The target was a 4Fe-4S dicluster domain-containing protein from Eubacteriales: MKLISPDTTKCVKCYACTEVCPMKVIGISASGFPEPKSYAYRLCINCGYCVDICVFDALHHKVRKQRSSDPGAAIRRYEEMKKKRKSEQEIK

The starting binder was an antibody Fv: VH: QVQLVQSGAEVKKPGSSVKVSCKASGGTFKYQVYHWVRQAPGQGLEWIGRIVIFNDNTNYNQKFKGRATITADKSTSTAYMELSSLRSEDTAVYYCARGTRKPRNSLDYWGQGTLVTVSS VL: QIQLTQSPSSLSASVGDRVTITCSASSSVKLIYWYQQKPGKAPKAWIYYTSNLESGVPSRFSGSGSGTDYTLTISSLQPEDFATYYCQQSDGSTYTFGGGTKVEIK

Computed backbone of the complex, before any changes:
């Protein structure tokens, strides 16, 4: 069983799950669906943000199920990552 | 109690554009998906497109690509749909609707509708 | 894009009748939803995932089907059931509605 797998009937390819992943281990398959990168099993911290952010309930994680209908923690993490990227660009 | 309140009715000339707003209250706007659906007088429902508020990801019915633009303003909890190059067949009630976050993915909350009339 | 064809487009029935509405897809779909709409009102979510009733929907309603052919059935029609019913599919990135079936009083 893959670390993460999409239900292709529910997934709308919005890529929120790839954007929220703090370890950046979620890639995009040839058919355009999210999939784990080859190194994902070693680097995934099992945080569950990817399943939590999925508003279509389309993403399955081997370890983490979606815990609530409120993805607040996942959104806050995403916004923190976005701020760090902006700060790094401004320094350069 | 989630409410979706849409902007008022509009009368437009052919070739112009219309922008309909949908203000959400009583909910968690950032965590939701908003759809736009129209219904011409006496006709059925027609899906226009949707936006995932979190990352502004949009998708459209191919029929409306190039003419429809769906956007959102997170600070005001408002979704927008703009339709350009209006024709008489665009006369319809335009609805915004929220998709459920739970495994249902049904359109569970609907705005009151906005009548857009296109006439010369 | 998947097309959904509903039949009949309209029907007349009496209170107590068993009513069946069909929704046929141009290719196989897995997720069918049903909506009820009364005149002058926005649609209401009615059935999700083919057969699951939304909260508050009476048990006289049922949904079934698979592949390309789906049905909504009302086992004993009541006065409040006179409305237009729409099927809708969600297949990856697009949503499609059927043309609707108007259920009228005989």
């Amino acid at each position: 069983m893959k670390l993460i797998s999409p239900d292709t009937t529910k997934c709308v390819k919005c890529y929120a799950c790839t954007e929220v992943c703090p370890m950046k281990v979620i890639g995009i398959s040839a058919s355009g669906f999210p999939e784990p990168k080859s190194y994902a099993y070693r680097l995934c911290i099992n945080c569950g943000y990817c399943v939590d952010i999925c508003v279509f309930d389309a993403l399955h994680h081997k370890v983490r199920k979606q815990r609530s209908s409120d993805p607040g923690a996942a959104i806050r993490r995403y916004e923190e990552m976005k701020k760090k990227r902006k700060s790094e660009q401004e320094i350069k | 109690q989630v409410q979706l309140v849409q902007s008022g009715a509009e009368v437009k000339k052919p070739g112009s554009s219309v922008k309909v707003s949908c203000k959400a209250s009583g909910g968690t706007f950032k965590y939701q998906v908003y759809h736009w659906v129209r219904q011409a007088p006496g006709q059925g429902l027609e899906w226009i497109g949707r936006i995932v508020i979190f990352n502004d990801n949009t998708n459209y019915n191919q029929k409306f690509k190039g003419r429809a633009t769906i956007t959102a303003d997170k600070s005001t909890s408002t979704a927008y749909m703009e339709l350009s190059s209006l024709r008489s067949e665009d006369t319809a009630v335009y609805y915004c609707a929220r998709g459920t976050r739970k495994p249902r993915n049904s359109l569970d909350y609907w705005g009151q509708g906005t009548l857009v009339t296109v006439s010369s | 894009q998947i097309q959904l064809t509903q039949s009949p487009s309209s029907l007349s029935a009496s209170v107590g009748d068993r009513v069946t509405i069909t929704c046929s897809a141009s290719s196989s779909v897995k997720l069918i939803y049903w909506y009820q709409q009364k005149p002058g009102k926005a649609p209401k979510a009615w059935i999700y995932y083919t057969s699951n009733l939304e909260s508050g929907v009476p048990s006289r309603f049922s949904g079934s089907g698979s592949g390309t052919d789906y049905t909504l059935t009302i086992s004993s029609l009541q006065p409040e059931d006179f409305a237009t019913y729409y099927c809708q599919q969600s297949d990856g990135s697009t949503y499609t509605f059927g043309g609707g079936t108007k259920v009228e009083i005989k």

The site combined target loop residues, including Thr9, Val12, Cys14, Val55 and Phe56, with a helical face carrying Pro71, Ile75, Tyr78 and Glu79. Binder residues are marked HC (heavy chain) or LC (light chain) and numbered sequentially along each chain; unmarked residues belong to the target. All structures and binding effects here were computed, and confirming them would take experiments. Each design was compared with its parent, the best design up to that point.

Design 1 combined HC Val52 to Asp with HC Lys102 to Asn. The valine, in CDR-H2, had rested against Cys14 and Phe56, while the CDR-H3 lysine had no steady partner. Predicted affinity decreased sharply, and no reliable pose emerged. Burying a carboxylate against a nonpolar patch was a plausible cause, though the edits were not separated.

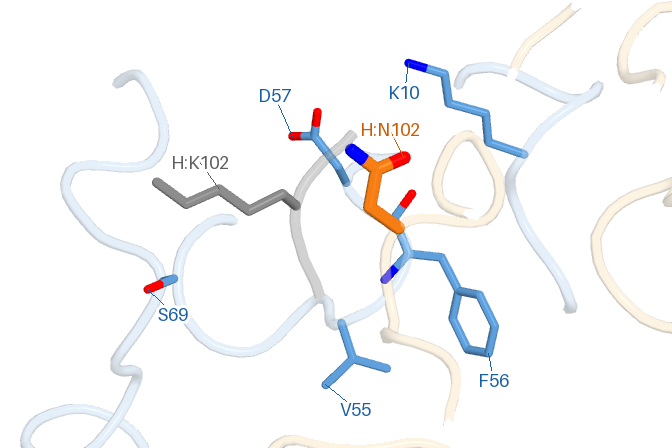
HC Lys102 to Asn, overlaid on the parent's pose near Lys10, Phe56 and Asp57, with the old side chain gray, the new one orange and target residues blue. In every panel, a dashed line is a polar contact in that particular model; the text follows the consensus of the predictions, so the two can differ.

Design 2 paired HC Val52 to Lys with HC Asn105 to Val in CDR-H3. Both old residues had touched Phe56. It ranked far worse, again without a trustworthy pose. A long, charged side chain probably suited the valine's site poorly, although losing the asparagine may have contributed.

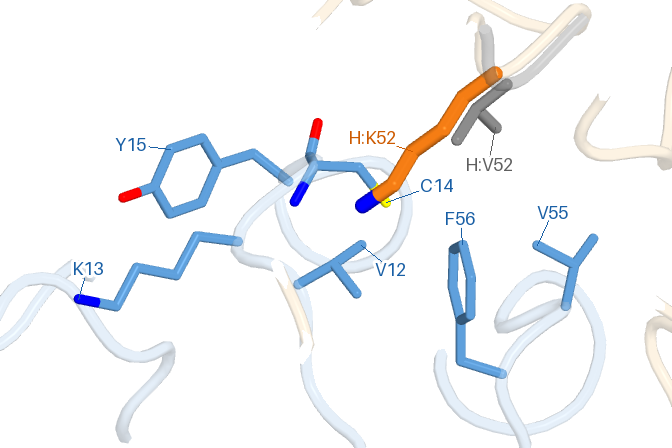
HC Val52 to Lys, overlaid on the parent's pose near Cys14, Val55 and Phe56.

Design 3 carried HC Tyr31 to Val and LC Ser90 to Ala. The CDR-H1 tyrosine had lain against Pro71 and Ile75; the CDR-L3 serine had no regular contact. The calculation strongly favored the pair, which became the parent. The valine kept both helix contacts and the alanine grazed Thr9. Elsewhere, HC Phe54 reached Val20, LC Leu31 reached Lys10, and LC Asp91 met Thr9. A smaller residue against the helix may have let the Fv settle closer, but this comparison could not credit either edit alone.

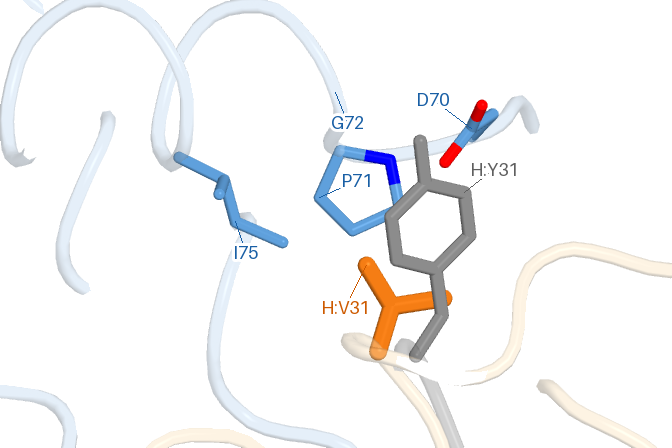
HC Tyr31 to Val beside Pro71 and Ile75.

Design 4 changed HC Arg104 to Pro, at a CDR-H3 position with no stable target contact. This was predicted to strengthen binding and was carried forward. The proline nestled against Lys10 and Phe56, while LC Leu31 let go of Lys10. The ring likely supplied a compact nonpolar surface and stiffened the loop, and removing a positive charge near Lys10 may also have helped.

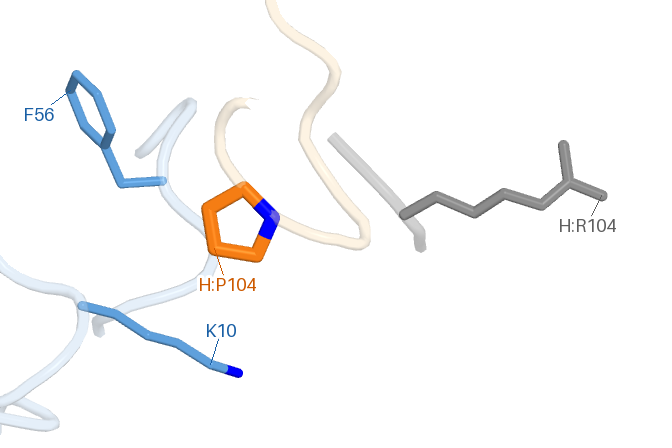
HC Arg104 to Pro near Lys10 and Phe56, with the parent overlaid on the new pose.

In design 5, the edit was HC Phe54 to Val. The CDR-H2 ring had spanned Ala16, Val20, Ile53, Ile75 and Tyr78. Predicted affinity was essentially unchanged, so the parent stayed. Valine retained Ile53, Ile75 and Tyr78, and HC Lys30 added packing against Glu79. A smaller hydrophobe apparently covered enough of this patch.

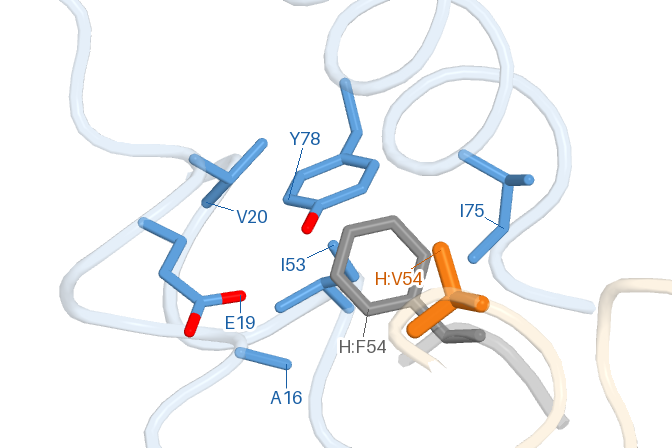
HC Phe54 to Val among Ala16, Val20, Ile53, Ile75 and Tyr78.

Design 6 took LC Ser93 to Val, where CDR-L3 touched Val12. It ranked about level with the parent and was not kept. The valine met the same residue, so its extra nonpolar surface seemed to add little.

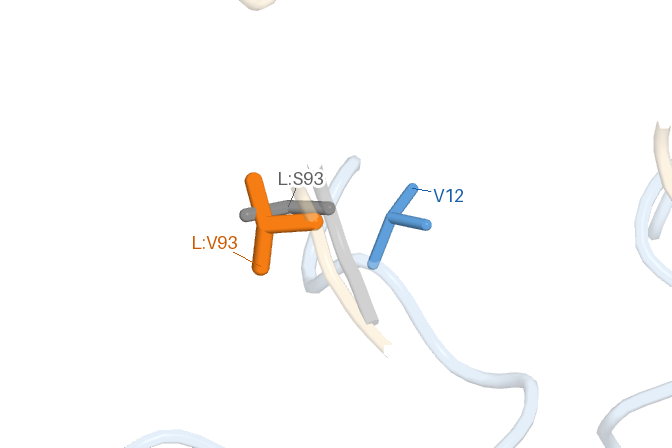
LC Ser93 to Val next to Val12.

Design 7 changed HC Lys30 to Tyr. This CDR-H1 lysine had leaned on Ile75 and formed a salt bridge with Glu79. The edit was computed to be unfavorable. Tyrosine touched both and hydrogen-bonded to Glu79, but LC Asp91 and LC Gly92 lost Thr9, and HC Asn105 lost Phe56. A neutral hydrogen bond was probably a poor substitute for the charge pair.

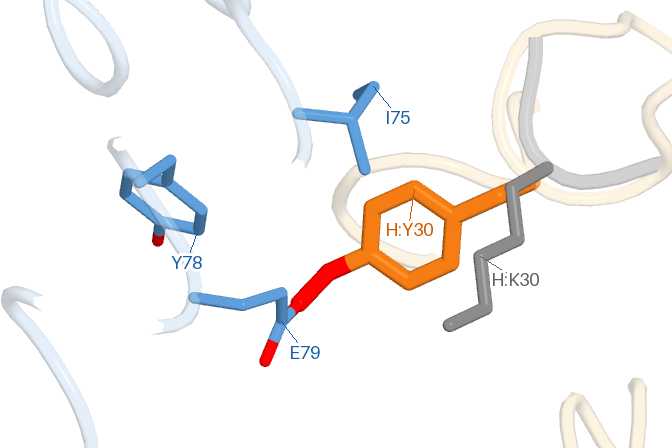
HC Lys30 to Tyr beside Ile75, Tyr78 and Glu79.

Design 8 joined HC Asn57 to Tyr with LC Gly92 to Tyr. The asparagine had contacted Cys14, and the glycine had shared a backbone-to-backbone hydrogen bond with Thr9. Predicted affinity decreased. HC Tyr57 covered Cys14 and Tyr15, LC Tyr92 touched Thr9 without the hydrogen bond, and CDR-H3 shed contacts with Val55, Phe56 and Asp57. Either ring, or both, may have pushed neighboring loops out of place.

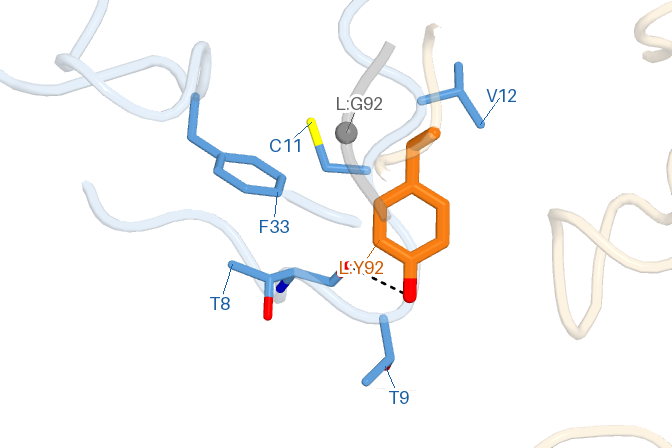
LC Gly92 to Tyr near Thr8, Thr9 and Val12, with the parent overlaid on the new pose.

Design 9 changed HC Val31 to Glu, replacing a side chain that sat on Pro71 and Ile75. It ranked better and became the parent. The glutamate kept Pro71 but lay near Asp70, a like charge, so its own contacts did not explain the gain. Shifts elsewhere may have mattered: HC Arg50 hydrogen-bonded to the Val12 backbone, LC Lys30 traded Thr9 for a hydrogen bond to Thr8, and HC Arg101 gained Phe56 while releasing the Asp52 backbone.

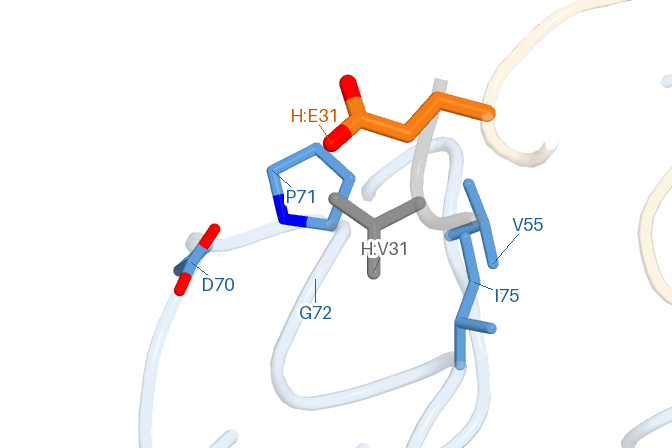
HC Val31 to Glu near Asp70, Pro71 and Ile75.

Design 10 combined HC Glu31 to Met with LC Lys30 to Asn. The glutamate had touched Pro71, and the CDR-L1 lysine had bonded to Thr8. Together they were predicted to weaken binding greatly. Methionine lay against Ile75 instead, the asparagine rested on Thr9, and HC Asn55 lost a hydrogen bond to Glu19. Those lost polar links may have outweighed any relief from repulsion near Asp70.

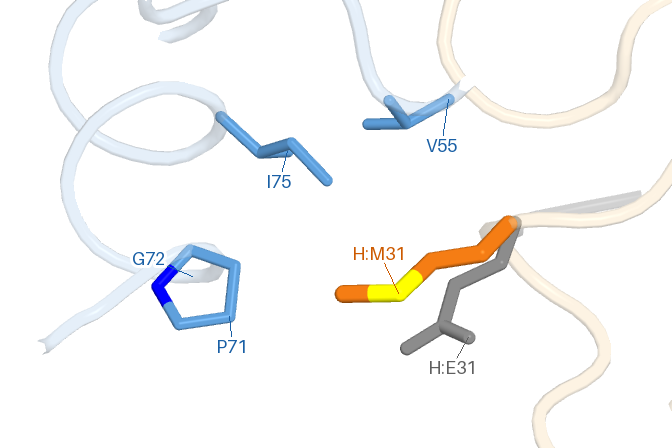
HC Glu31 to Met near Pro71, Gly72 and Ile75.

Design 11 returned LC Ala90 to Ser, at a position then lacking any consistent contact. The calculation showed no real preference, and alanine stayed. Serine also found no partner, although the bond from HC Asn55 to Glu19 disappeared. This suggested that the HC edit had mattered more in design 3.

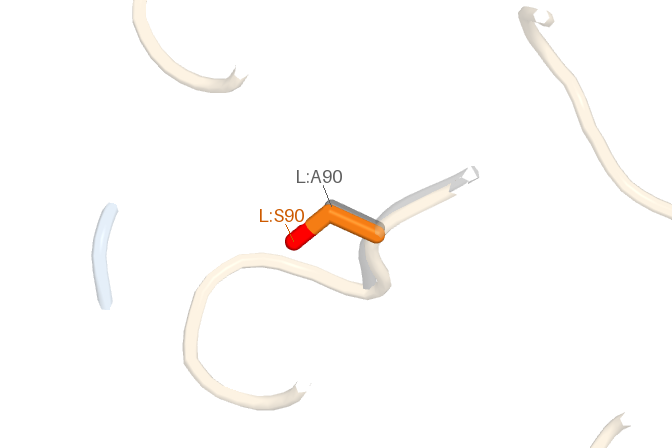
LC Ala90 to Ser, with no target residue close enough to draw.

Design 12 carried HC Phe54 to Pro and LC Lys30 to Arg. In this parent, the phenylalanine touched Cys14, Ala16, Val55, Ile75 and Tyr78, and the lysine bonded to Thr8. The pair was heavily disfavored by the calculation. Proline kept only Val55, and arginine merely brushed Thr8 and Phe33. Losing the helix packing was a likely cost, though the LC edit could have shared the blame.

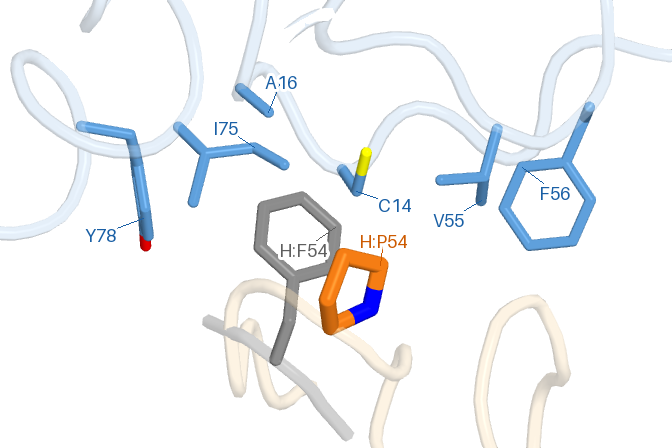
HC Phe54 to Pro near Val55, Ile75 and Tyr78.

Design 13 paired HC Asn55 to Phe with LC Ala90 to Ser. The asparagine had hydrogen-bonded to Glu19 and the Cys14 backbone while touching Tyr78; the alanine had no steady partner. Predicted affinity decreased steeply. The ring made broad contacts, including Ala16, Ile53 and Val55, but both original hydrogen bonds vanished, as did the HC Lys30 salt bridge. Since the LC edit alone had been neutral, the phenylalanine was the probable cause, perhaps by disrupting polar links that positioned CDR-H2.

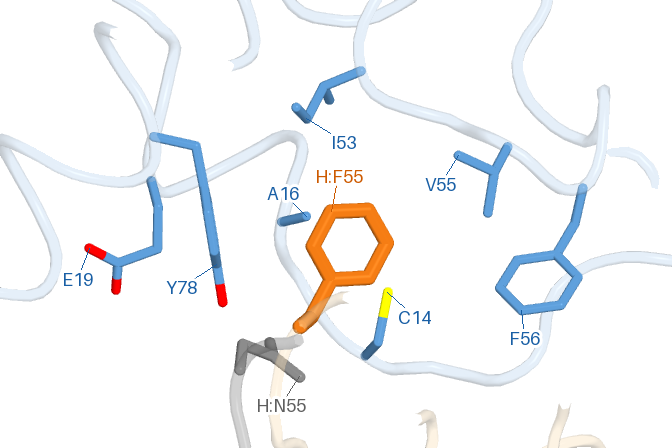
HC Asn55 to Phe among Cys14, Ala16, Glu19 and Tyr78.

Design 14 changed HC Val52 to Ile at the contact with Cys14 and Phe56. It ranked worse. Isoleucine held both partners, but LC Asp91 and LC Ser93 lost their contacts with Lys13, including a salt bridge. One extra carbon in a snug site may have tilted the Fv.

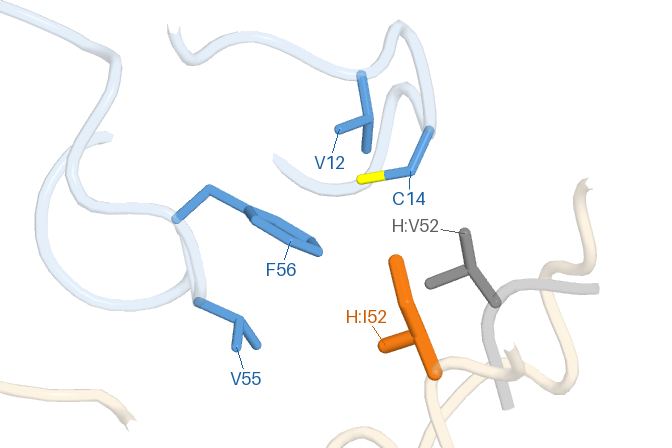
HC Val52 to Ile beside Cys14 and Phe56.

Design 15 took HC Lys30 to Trp, replacing the partner of Ile75 and Glu79. This was computed to be highly unfavorable. Tryptophan made no lasting contact, HC Phe54 lost Ile75, and HC Lys74 came near the like-charged Lys82. The indole could not replace the salt bridge and was probably awkward to fit against the helix.

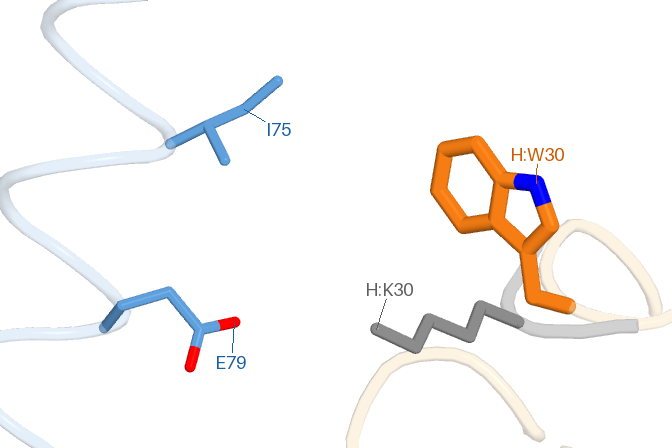
HC Lys30 to Trp near Ile75 and Glu79.

Design 16 changed HC Phe54 to Trp, where the ring bridged Cys14, Ala16, Val55, Ile75 and Tyr78. The edit was predicted to weaken binding. Tryptophan kept Val55 and Ile75 but exchanged the others for Ile53 and Phe56, while HC Val52 lost Phe56. The larger ring seemingly crowded its neighbor.

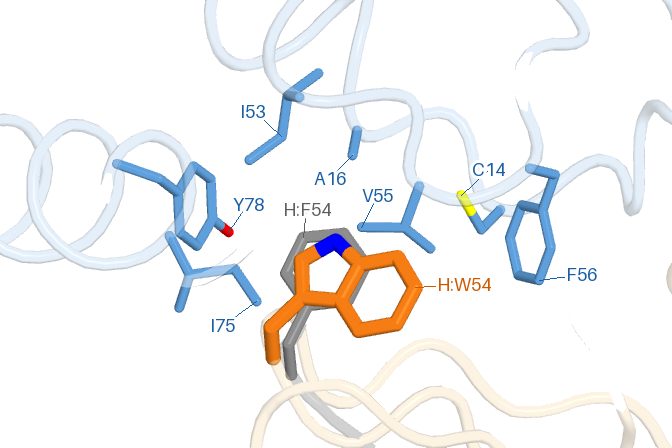
HC Phe54 to Trp among Ile53, Val55, Phe56 and Ile75.

Design 9 was the best overall and ranked far better than the start, carrying HC Tyr31 to Glu, HC Arg104 to Pro and LC Ser90 to Ala: VH: QVQLVQSGAEVKKPGSSVKVSCKASGGTFKEQVYHWVRQAPGQGLEWIGRIVIFNDNTNYNQKFKGRATITADKSTSTAYMELSSLRSEDTAVYYCARGTRKPPNSLDYWGQGTLVTVSS VL: QIQLTQSPSSLSASVGDRVTITCSASSSVKLIYWYQQKPGKAPKAWIYYTSNLESGVPSRFSGSGSGTDYTLTISSLQPEDFATYYCQQADGSTYTFGGGTKVEIK

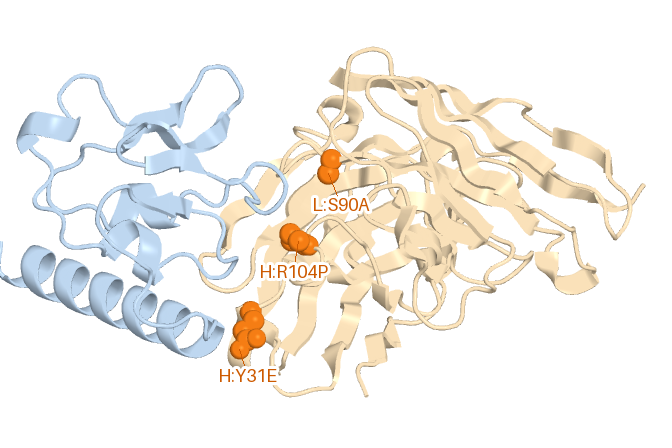
The whole final complex, with the target pale blue, the binder pale orange and side chains that differ from the start as orange spheres.

The predictions favored a closely fitted CDR-H2 core: valine at HC 52 against Cys14 and Phe56, a hydrophobe such as Phe or Val at HC 54 reaching Ile75 and Tyr78, and asparagine at HC 55 bonding to the Cys14 backbone. Around it, they preferred lysine at HC 30 for Glu79, proline at HC 104 beside Lys10, and Glu, followed by Val, at HC 31 by Pro71. The LC contacts with Thr8, Thr9 and Lys13 appeared worth preserving, on less direct evidence, while LC 90 and LC 93 tolerated the small swaps tried. The calculations argued against extra bulk at HC 52 or HC 54, aromatics in place of HC Lys30 or HC Asn55 and, from paired edits only, charge at HC 52 or proline at HC 54.